# Mutations in a minibinder against a bacterial hemerythrin-like domain-containing protein

Target, a bacterial hemerythrin-like domain-containing protein: MTAQEAGPRDAGPISRFLSDDHLRLHGLLARAVADPAAIDRGPYDAFRGGLLRHIALEEKVLLPAAREAQGGEPLPLARRLRVEHGAIASLLVPTPTHALVAEIRKILDPHNLLEEAPDGLYATCDGLLAARADELVARMAAYPAVKVAAYNDGPRVLRTAEAALEQSAKQAEARSGPR

Starting minibinder: MFKLDVDVDGDHARATFLNDDDDRPMFFLPEVEVNGESYLFQGIFGDLSEEELREAIRRQVRSLLRQ

Predicted starting complex, target first:
């Protein structure tokens, strides 16, 4: 599910904050899927909204700060993580089933391990942004409440990790977006 | 950033799509402001014409405002 081998007190403030959020979201998802007969919508709704907020913190606060600190040079992992963020976000669109959650986890579990690794996103950011870490954590903690759109089960909705990753990677390669 | 303004039944919505590291819009997880409130929208918004994108945003704003 997640790798929790590095202790929170040994990690910098960015790692502690975001890894604790991973742990919280993991617990919500575990509760959502505990009954094999049905998804518990209460915990799943909280997981879905929380995960989207977590991705937004990384995409809107953390990654821009890291790029700025490097004079406009993105972190080496940024492109891969953004493709994975897009794929995860697309799998959060439809109403959940146990099969869908299994597909989400195919992306999400290794994604979280990559971010939490000793040479992963969070540790890199703790080093790079050390002078700003407390300020950035405060900004992420205070991020406004965000209402998530209703579930959509239409025919174009993606339901597999493979399709979600392919579409996200295709979007990342697109020159201008909407035609 | 890429910003899209749409009119939804008399309300105004502005969707903001952040740029990726190649300064191209990332067409997922836009932040949409409606009546002073911000929301995260989801879905696959790439490979849509601008009019298709406006309609997709409009639909979700309508759905949101009914909640």
């Amino acid at each position: 599910m997640t790798a929790q081998e590095a202790g929170p007190r040994d990690a910098g403030p960015i790692s502690r904050f975001l890894s604790d959020d991973h742990l919280r979201l993991h617990g919500l998802l575990a509760r959502a899927v505990a009954d094999p007969a049905a998804i518990d919508r209460g915990p799943y709704d909280a997981f879905r909204g929380g995960l989207l907020r977590h991705i937004a913190l990384e995409e809107k606060v953390l990654l821009p700060a890291a790029r700025e600190a490097q004079g406009g040079e993105p972190l080496p992992l940024a492109r891969r993580l953004r493709v994975e963020h897009g794929a995860i976000a697309s799998l959060l669109v439809p109403t959940p089933t146990h099969a869908l959650v299994a597909e989400i986890r195919k992306i999400l579990d290794p994604h979280n391990l990559l971010e939490e690794a000793p040479d992963g996103l969070y540790a890199t950011c703790d080093g790079l942004l050390a002078a700003r870490a407390d300020e950035l954590v405060a900004r992420m903690a205070a991020y406004p409440a965000v209402k998530v759109a209703a579930y959509n089960d239409g025919p174009r909705v993606l339901r597999t990790a493979e399709a979600a990753l392919e579409q996200s990677a295709k979007q990342a390669e697109a020159r201008s977006g909407p035609r | 950033m890429f910003k899209l303004d749409v009119d939804v039944d008399g309300d105004h919505a502005r969707a903001t799509f952040l740029n990726d590291d190649d300064d191209r819009p990332m067409f997922f997880l836009p932040e949409v402001e409606v009546n002073g409130e911000s929301y995260l929208f989801q879905g696959i918004f790439g490979d849509l014409s601008e009019e298709e994108l406006r309609e997709a945003i409009r639909r979700q704003v309508r759905s949101l405002l009914r909640q």

Every structure and every effect on binding reported here came from computation, not from experiment.

## Step 1: glutamine 42 to asparagine

Judged against the starting sequence, glutamine 42 to asparagine conferred improved predicted binding. The shorter loop side chain stayed against target Leu52 and traded contact with Val93 for a hydrogen bond to the backbone of target Ala89, suggesting a better-placed amide. This variant became the parent sequence, the basis for further mutations.

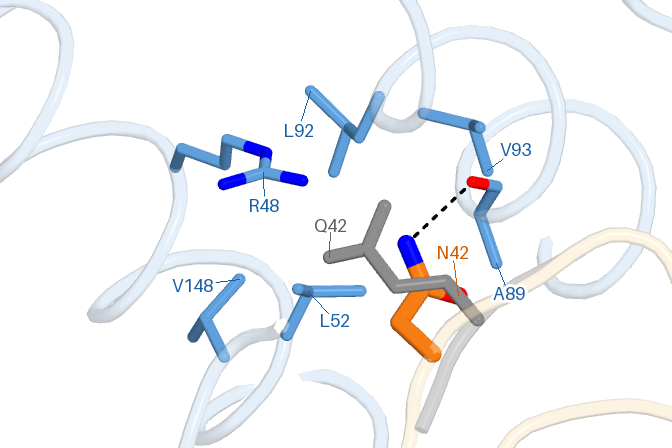
Glutamine 42 to asparagine, with the old side chain gray, the new one orange, and target residues including Leu52, Ala89 and Val93 blue. Dashes in these pictures mark polar contacts in a single prediction; only those that persist from model to model count as bonds in the text.

## Step 2: aspartate 21 to glutamate, glutamate 31 to aspartate

Following these mutations, the target was predicted to be bound about as well as by the parent sequence. Loop residue Glu21 kept the salt bridge to target Arg82 but lost Arg67, which paired with binder Asp23 instead. On the third strand, Asp31 gained a salt bridge to target Lys60 and a hydrogen bond to Tyr143. Gains and losses may have cancelled, and the pair was dropped.

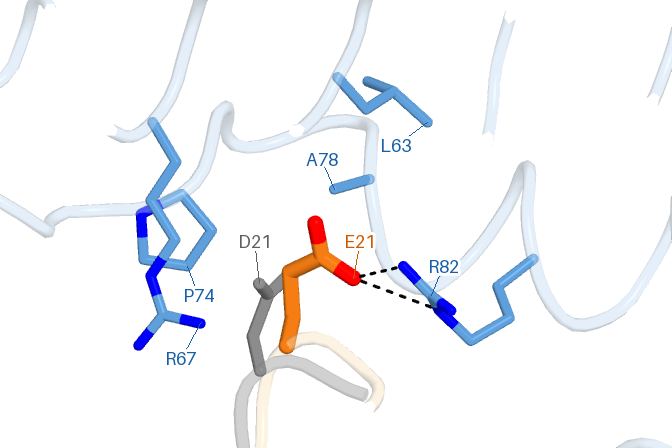
Aspartate 21 to glutamate, near target Arg67, Pro74 and Arg82.

## Step 3: aspartate 21 to glutamate, valine 34 to tyrosine

For this pair, computed binding was about steady. Glu21 bridged to target Arg79 and Arg82, again leaving Arg67 to binder Asp23, so the charges seemed merely to change partners. Position 34, on the third strand, made no lasting target contact with either side chain. The parent sequence stood.

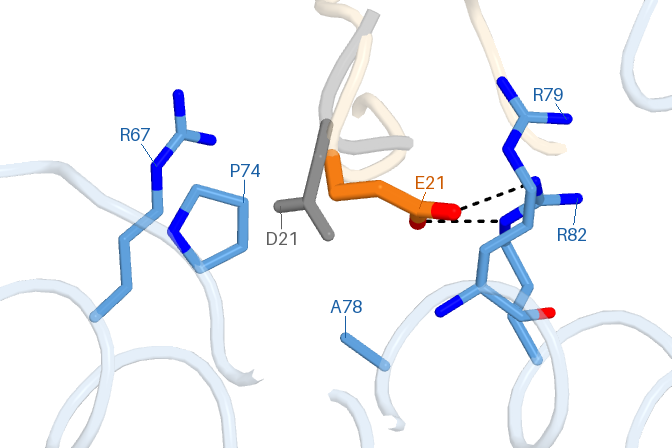
Aspartate 21 to glutamate, among target Arg67, Arg79 and Arg82.

## Step 4: phenylalanine 2 to isoleucine, phenylalanine 41 to tyrosine, leucine 48 to phenylalanine

With these mutations, the binder's modelled hold on the target loosened greatly. Loop residues Tyr41 and Phe48 settled against target Ala149 and Arg156, respectively, but Ile2 on the first strand lost target Pro178. Binder Asn42 also lost its hydrogen bond, and Asp21 its packing against target Arg67 and Pro74. The losses apparently dominated, and nothing was kept.

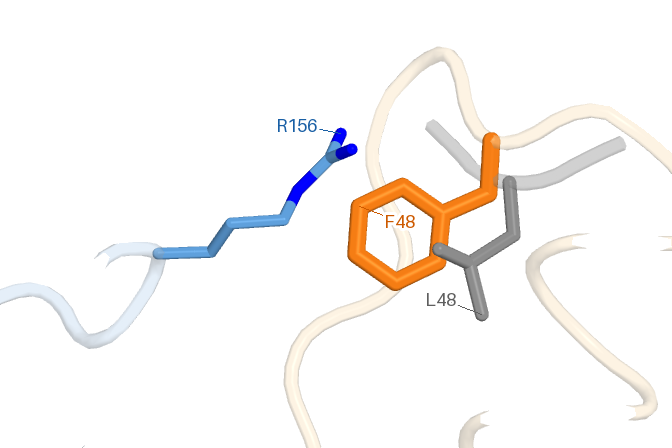
Leucine 48 to phenylalanine, beside target Arg156.

## Step 5: aspartate 21 to glutamate, methionine 26 to isoleucine

According to the prediction, this variant bound better than the parent sequence. Glu21 retained target Pro74 and Arg82 but lost Arg67, while Ile26 lay against Arg82 as methionine had. Binder Leu29 gained contact with target Ala56. Since Glu21 had brought no gain in earlier pairs, the branched isoleucine may have helped by steadying the loop, though it was never tested alone. Both mutations were carried forward.

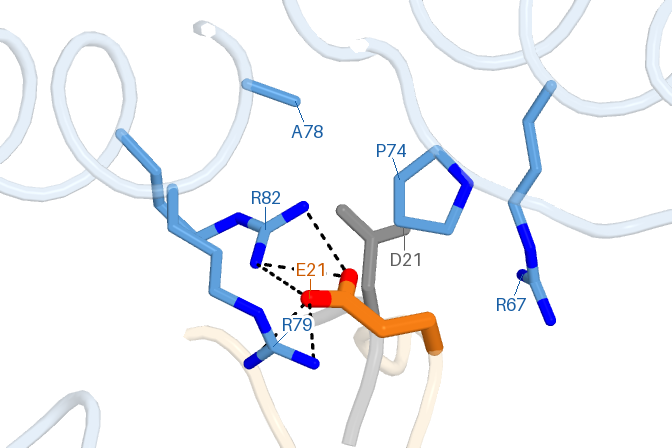
Aspartate 21 to glutamate, with target Arg67, Pro74 and Arg82.

## Step 6: phenylalanine 2 to valine, phenylalanine 28 to tyrosine, glutamine 60 to arginine

Carrying these mutations, the design was expected to be a far weaker binder than the parent sequence. Loop residue Tyr28 gained a hydrogen bond to target Glu59 and exchanged contact with Arg82 for Ala89, while helix position 60 stayed on target Ala149. Val2 lost target Pro178, as isoleucine had, suggesting that this contact needed the aromatic ring's reach. The set was discarded.

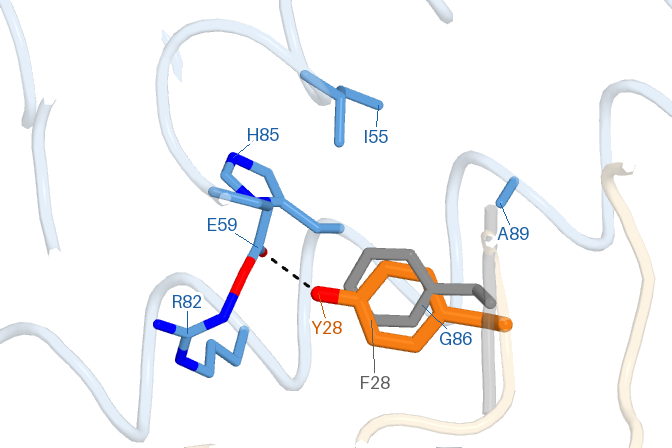
Phenylalanine 28 to tyrosine, among target Glu59, Arg82, His85 and Gly86.

## Step 7: leucine 18 to glutamine, aspartate 23 to glycine, phenylalanine 27 to tryptophan

Judged against the parent sequence, these loop mutations conferred improved predicted binding. The backbone of Gly23 formed a hydrogen bond to target Ser176, where aspartate had made no lasting contact. Trp27 kept the packing against target Gly177 and Pro178, while Gln18 only grazed target Lys60, on which leucine had rested. Glycine's flexibility or the broader ring could have helped. All three were carried forward.

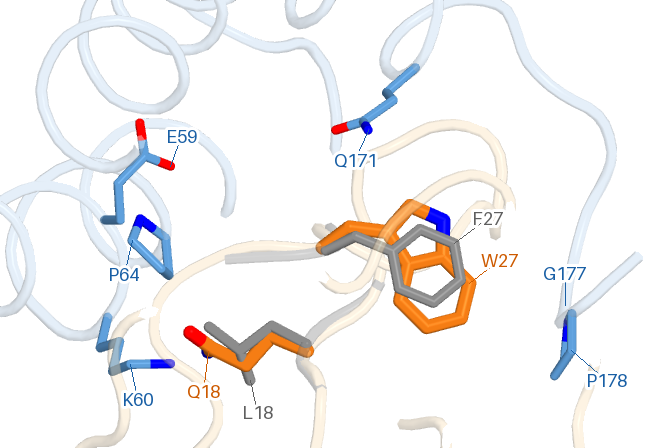
Phenylalanine 27 to tryptophan and leucine 18 to glutamine, with target Lys60, Gly177 and Pro178.

## Step 8: leucine 40 to glycine

Following leucine 40 to glycine, the target was predicted to be bound worse than by the parent sequence. From the fourth strand, leucine had touched target Lys60, Tyr143 and Val146. Glycine offered only a backbone hydrogen bond to target Lys147, which apparently could not replace that nonpolar packing. Leucine stayed.

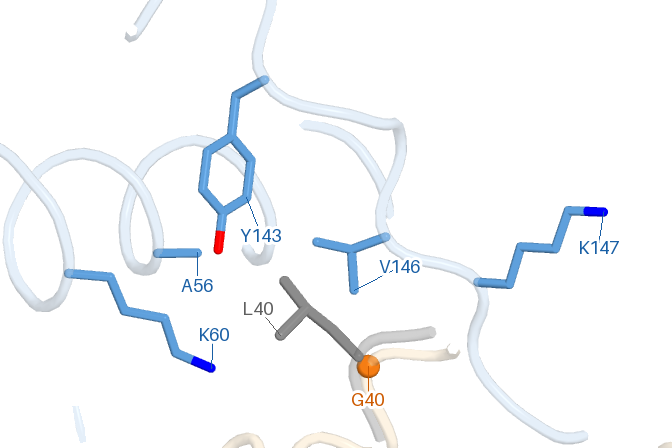
Leucine 40 to glycine, near target Lys60, Tyr143, Val146 and Lys147.

## Step 9: phenylalanine 28 to histidine, leucine 40 to tyrosine, glycine 46 to threonine

For this set, computed binding was lower. Hydrogen bonds appeared from His28 to target Glu59, from Tyr40 to target Tyr143 and Lys147, and from loop residue Thr46 to target Arg156 and Gln167. However, His28 lost phenylalanine's contacts with target Ile55 and Arg82, and the new bonds may not have repaid the cost of removing water from polar groups. None was kept.

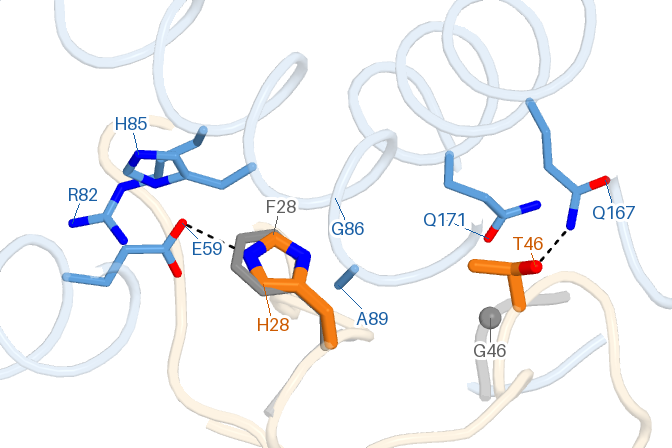
Phenylalanine 28 to histidine and glycine 46 to threonine, with target Glu59, His85, Gln167 and Gln171.

## Step 10: proline 25 to serine, glutamine 60 to valine

With this pair, the modelled hold on the target loosened sharply. Val60 still touched target Ala149, but Ser25 only brushed target Ser176, where proline had packed. Binder Trp27, Phe28 and Leu29 lost target Pro178, Ile55 and Ala56, respectively, so proline's rigidity may have organized this whole loop. The parent sequence stood.

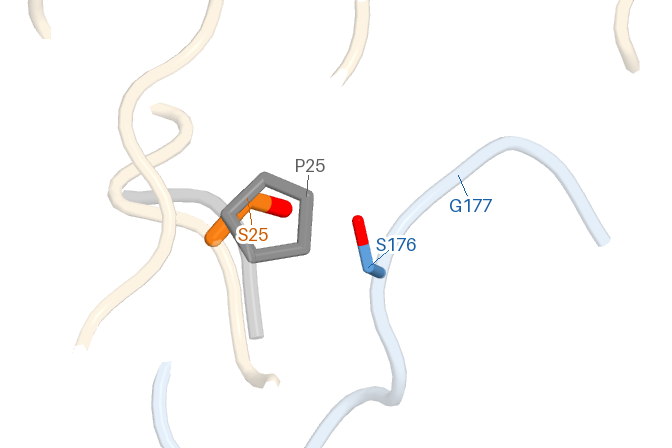
Proline 25 to serine, beside target Ser176 and Gly177.

## Step 11: glutamate 21 to leucine

According to the prediction, the glutamate 21 to leucine variant bound far worse than the parent sequence. Leucine still rested on target Arg67 and Pro74 but could not form the salt bridges to Arg79 and Arg82. Made alone, this mutation was good evidence that the arginine-rich patch favored a negative charge. Glutamate stayed.

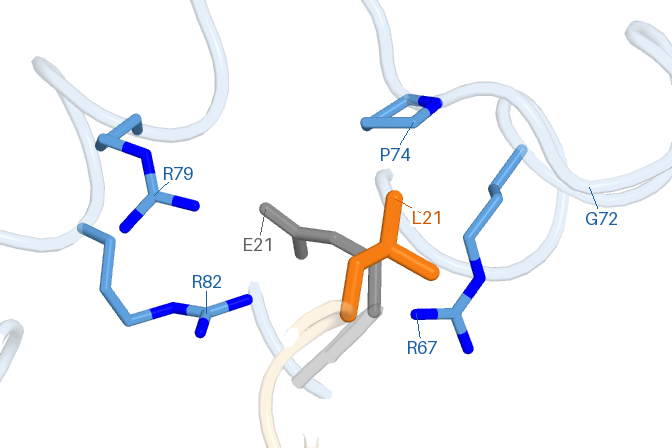
Glutamate 21 to leucine, among target Arg67, Pro74, Arg79 and Arg82.

## Step 12: phenylalanine 41 to leucine, leucine 48 to tyrosine

Carrying these loop mutations, the design was expected to be a stronger binder than the parent sequence. Position 48 exchanged a backbone hydrogen bond with target Arg179 for packing against Arg156, while Leu41 made no lasting contact. Binder Asn42 moved its hydrogen bond from target Ala89 to Leu92 and reached Val148, and binder Ile44 gained target Gly86.

Aromatic rings suit arginine, but Phe48 had also met Arg156 in the much poorer variant of step 4, so that contact alone did not explain the gain. Both mutations were carried forward.

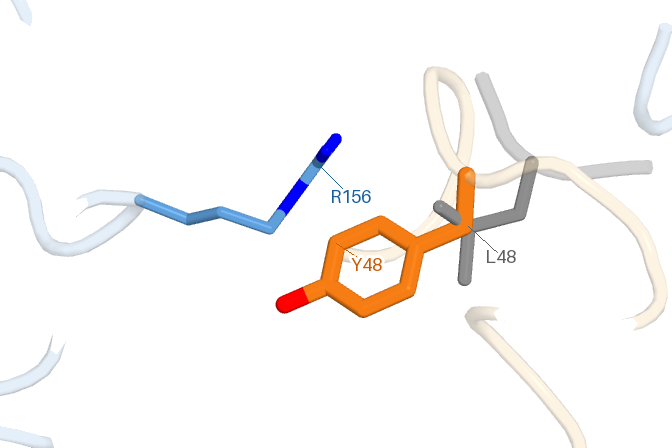
Leucine 48 to tyrosine, beside target Arg156.

## Step 13: glutamate 21 to glutamine, phenylalanine 28 to tryptophan, asparagine 42 to phenylalanine

Judged against the parent sequence, these mutations conferred greatly diminished predicted binding. Neutral Gln21 lost the salt bridge to target Arg82, and Phe42 the hydrogen bond to target Leu92. Trp28 reached target Ile55 and Ala89, but binder Leu29 came away from target Leu52 and Ile55. Lost charge and crowding were both plausible causes, and the set was dropped.

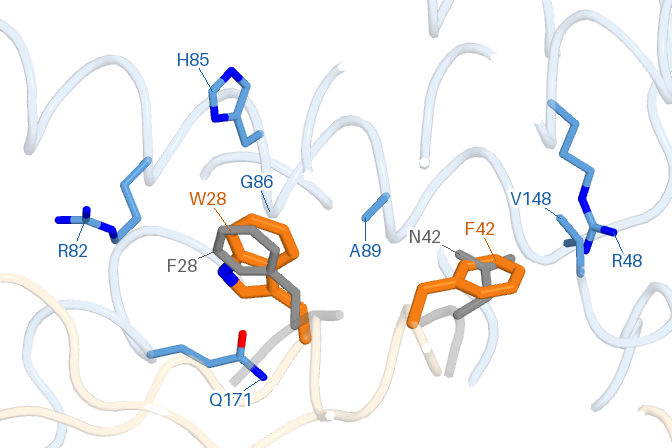
Phenylalanine 28 to tryptophan and asparagine 42 to phenylalanine, with target Arg48, His85, Ala89 and Val148.

## Step 14: phenylalanine 45 to glutamine, leucine 53 to phenylalanine

Following this pair, the target was predicted to be bound far worse than by the parent sequence. Neither loop position 45 nor helix position 53 did more than graze the target before or after, so their own contacts did not explain the drop. The effect was perhaps indirect, since binder Asn42 lost target Leu92 and Val148, and binder Ile44 lost target Gly86. Neither mutation was kept.

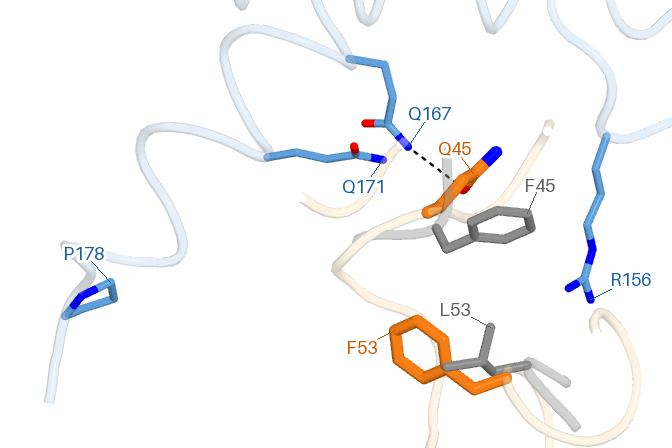
Phenylalanine 45 to glutamine and leucine 53 to phenylalanine, with target Arg156, Gln171 and Pro178.

## Step 15: glutamate 31 to aspartate, asparagine 42 to glycine

For these mutations, computed binding was lower. Asp31 again formed a salt bridge to target Lys60, and binder Gly43 gained a backbone hydrogen bond with target Ala89. Gly42, however, gave up asparagine's packing against target Leu52 and Val148 and its bond to Leu92, the likelier source of the decline. The parent sequence stood.

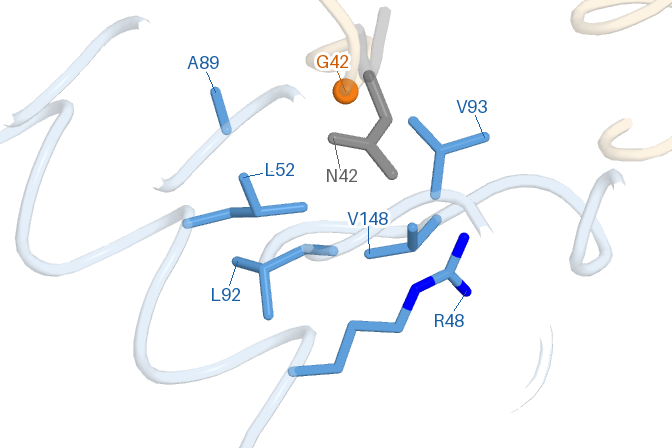
Asparagine 42 to glycine, near target Leu52, Leu92 and Val148.

## Step 16: glutamine 18 to leucine, isoleucine 44 to asparagine, tyrosine 48 to leucine

With this set, the modelled hold on the target loosened. Leu18 regained target Lys60, but Leu48 lost target Arg156. Loop residue Asn44 made only a hydrogen bond to target Gln171, where isoleucine had lain across Gly86, Ser90, Ser168 and Gln171. The lost packing probably outweighed the gains, and the set was discarded.

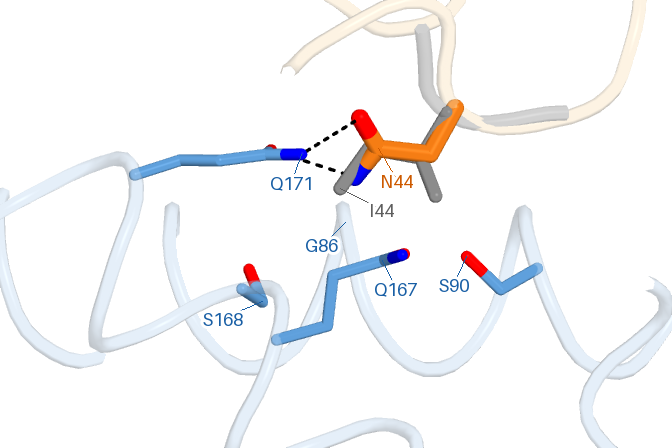
Isoleucine 44 to asparagine, among target Gly86, Ser90, Ser168 and Gln171.

## Step 17: isoleucine 44 to asparagine, tyrosine 48 to leucine

According to the prediction, this variant bound far worse than the parent sequence. Asn44 again traded packing for a bond to target Gln171, Leu48 only skimmed target Arg156, and binder Asp47 lost its salt bridge to that arginine. The milder decline in step 16 suggested that Leu18 had offset some of the damage. Neither mutation was kept.

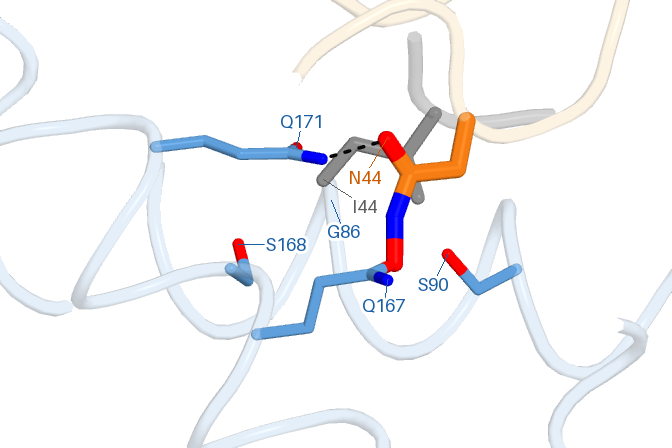
Isoleucine 44 to asparagine, with target Gly86, Ser90 and Gln171.

## The final design and what the target favored

The best design came from step 12 and was predicted to bind far better than the start, with a confidently modelled interface. Its new residues were Gln18, Glu21, Gly23, Ile26, Trp27, Leu41, Asn42 and Tyr48.

Final sequence: MFKLDVDVDGDHARATFQNDEDGRPIWFLPEVEVNGESYLLNGIFGDYSEEELREAIRRQVRSLLRQ

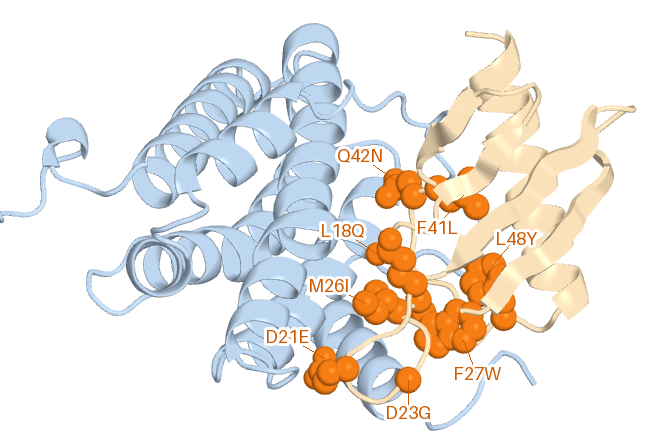
The final complex, with the target pale blue, the binder pale orange and side chains that differ from the start as orange spheres.

The predictions favored an acid at binder position 21, facing the target's arginine patch around Arg82, and leucine at 40 against target Val146. At 42 they favored a short amide able to bond to the target backbone. Single mutations supported each of these choices.

Evidence from combined mutations was less certain. It favored Phe28 against target Glu59, Arg82, His85 and Gly86, nonpolar Ile44 between target Ser90 and Gln171, Tyr48 on target Arg156, and the rings of Phe2 and Trp27 on target Pro178. Other contacts were never varied: binder Leu29 on target Leu52 and Ile55, binder Asp47 and Glu52 paired with target Arg156, and binder Leu64 along target Lys147 to Ala149.

The predictions disfavored neutralizing position 21 or reducing 40 or 42 to glycine. Variants that replaced Pro25 or Phe28, made position 44 polar, or changed Phe45 and Leu53 together also fared poorly. New hydrogen bonds seldom made up for lost packing.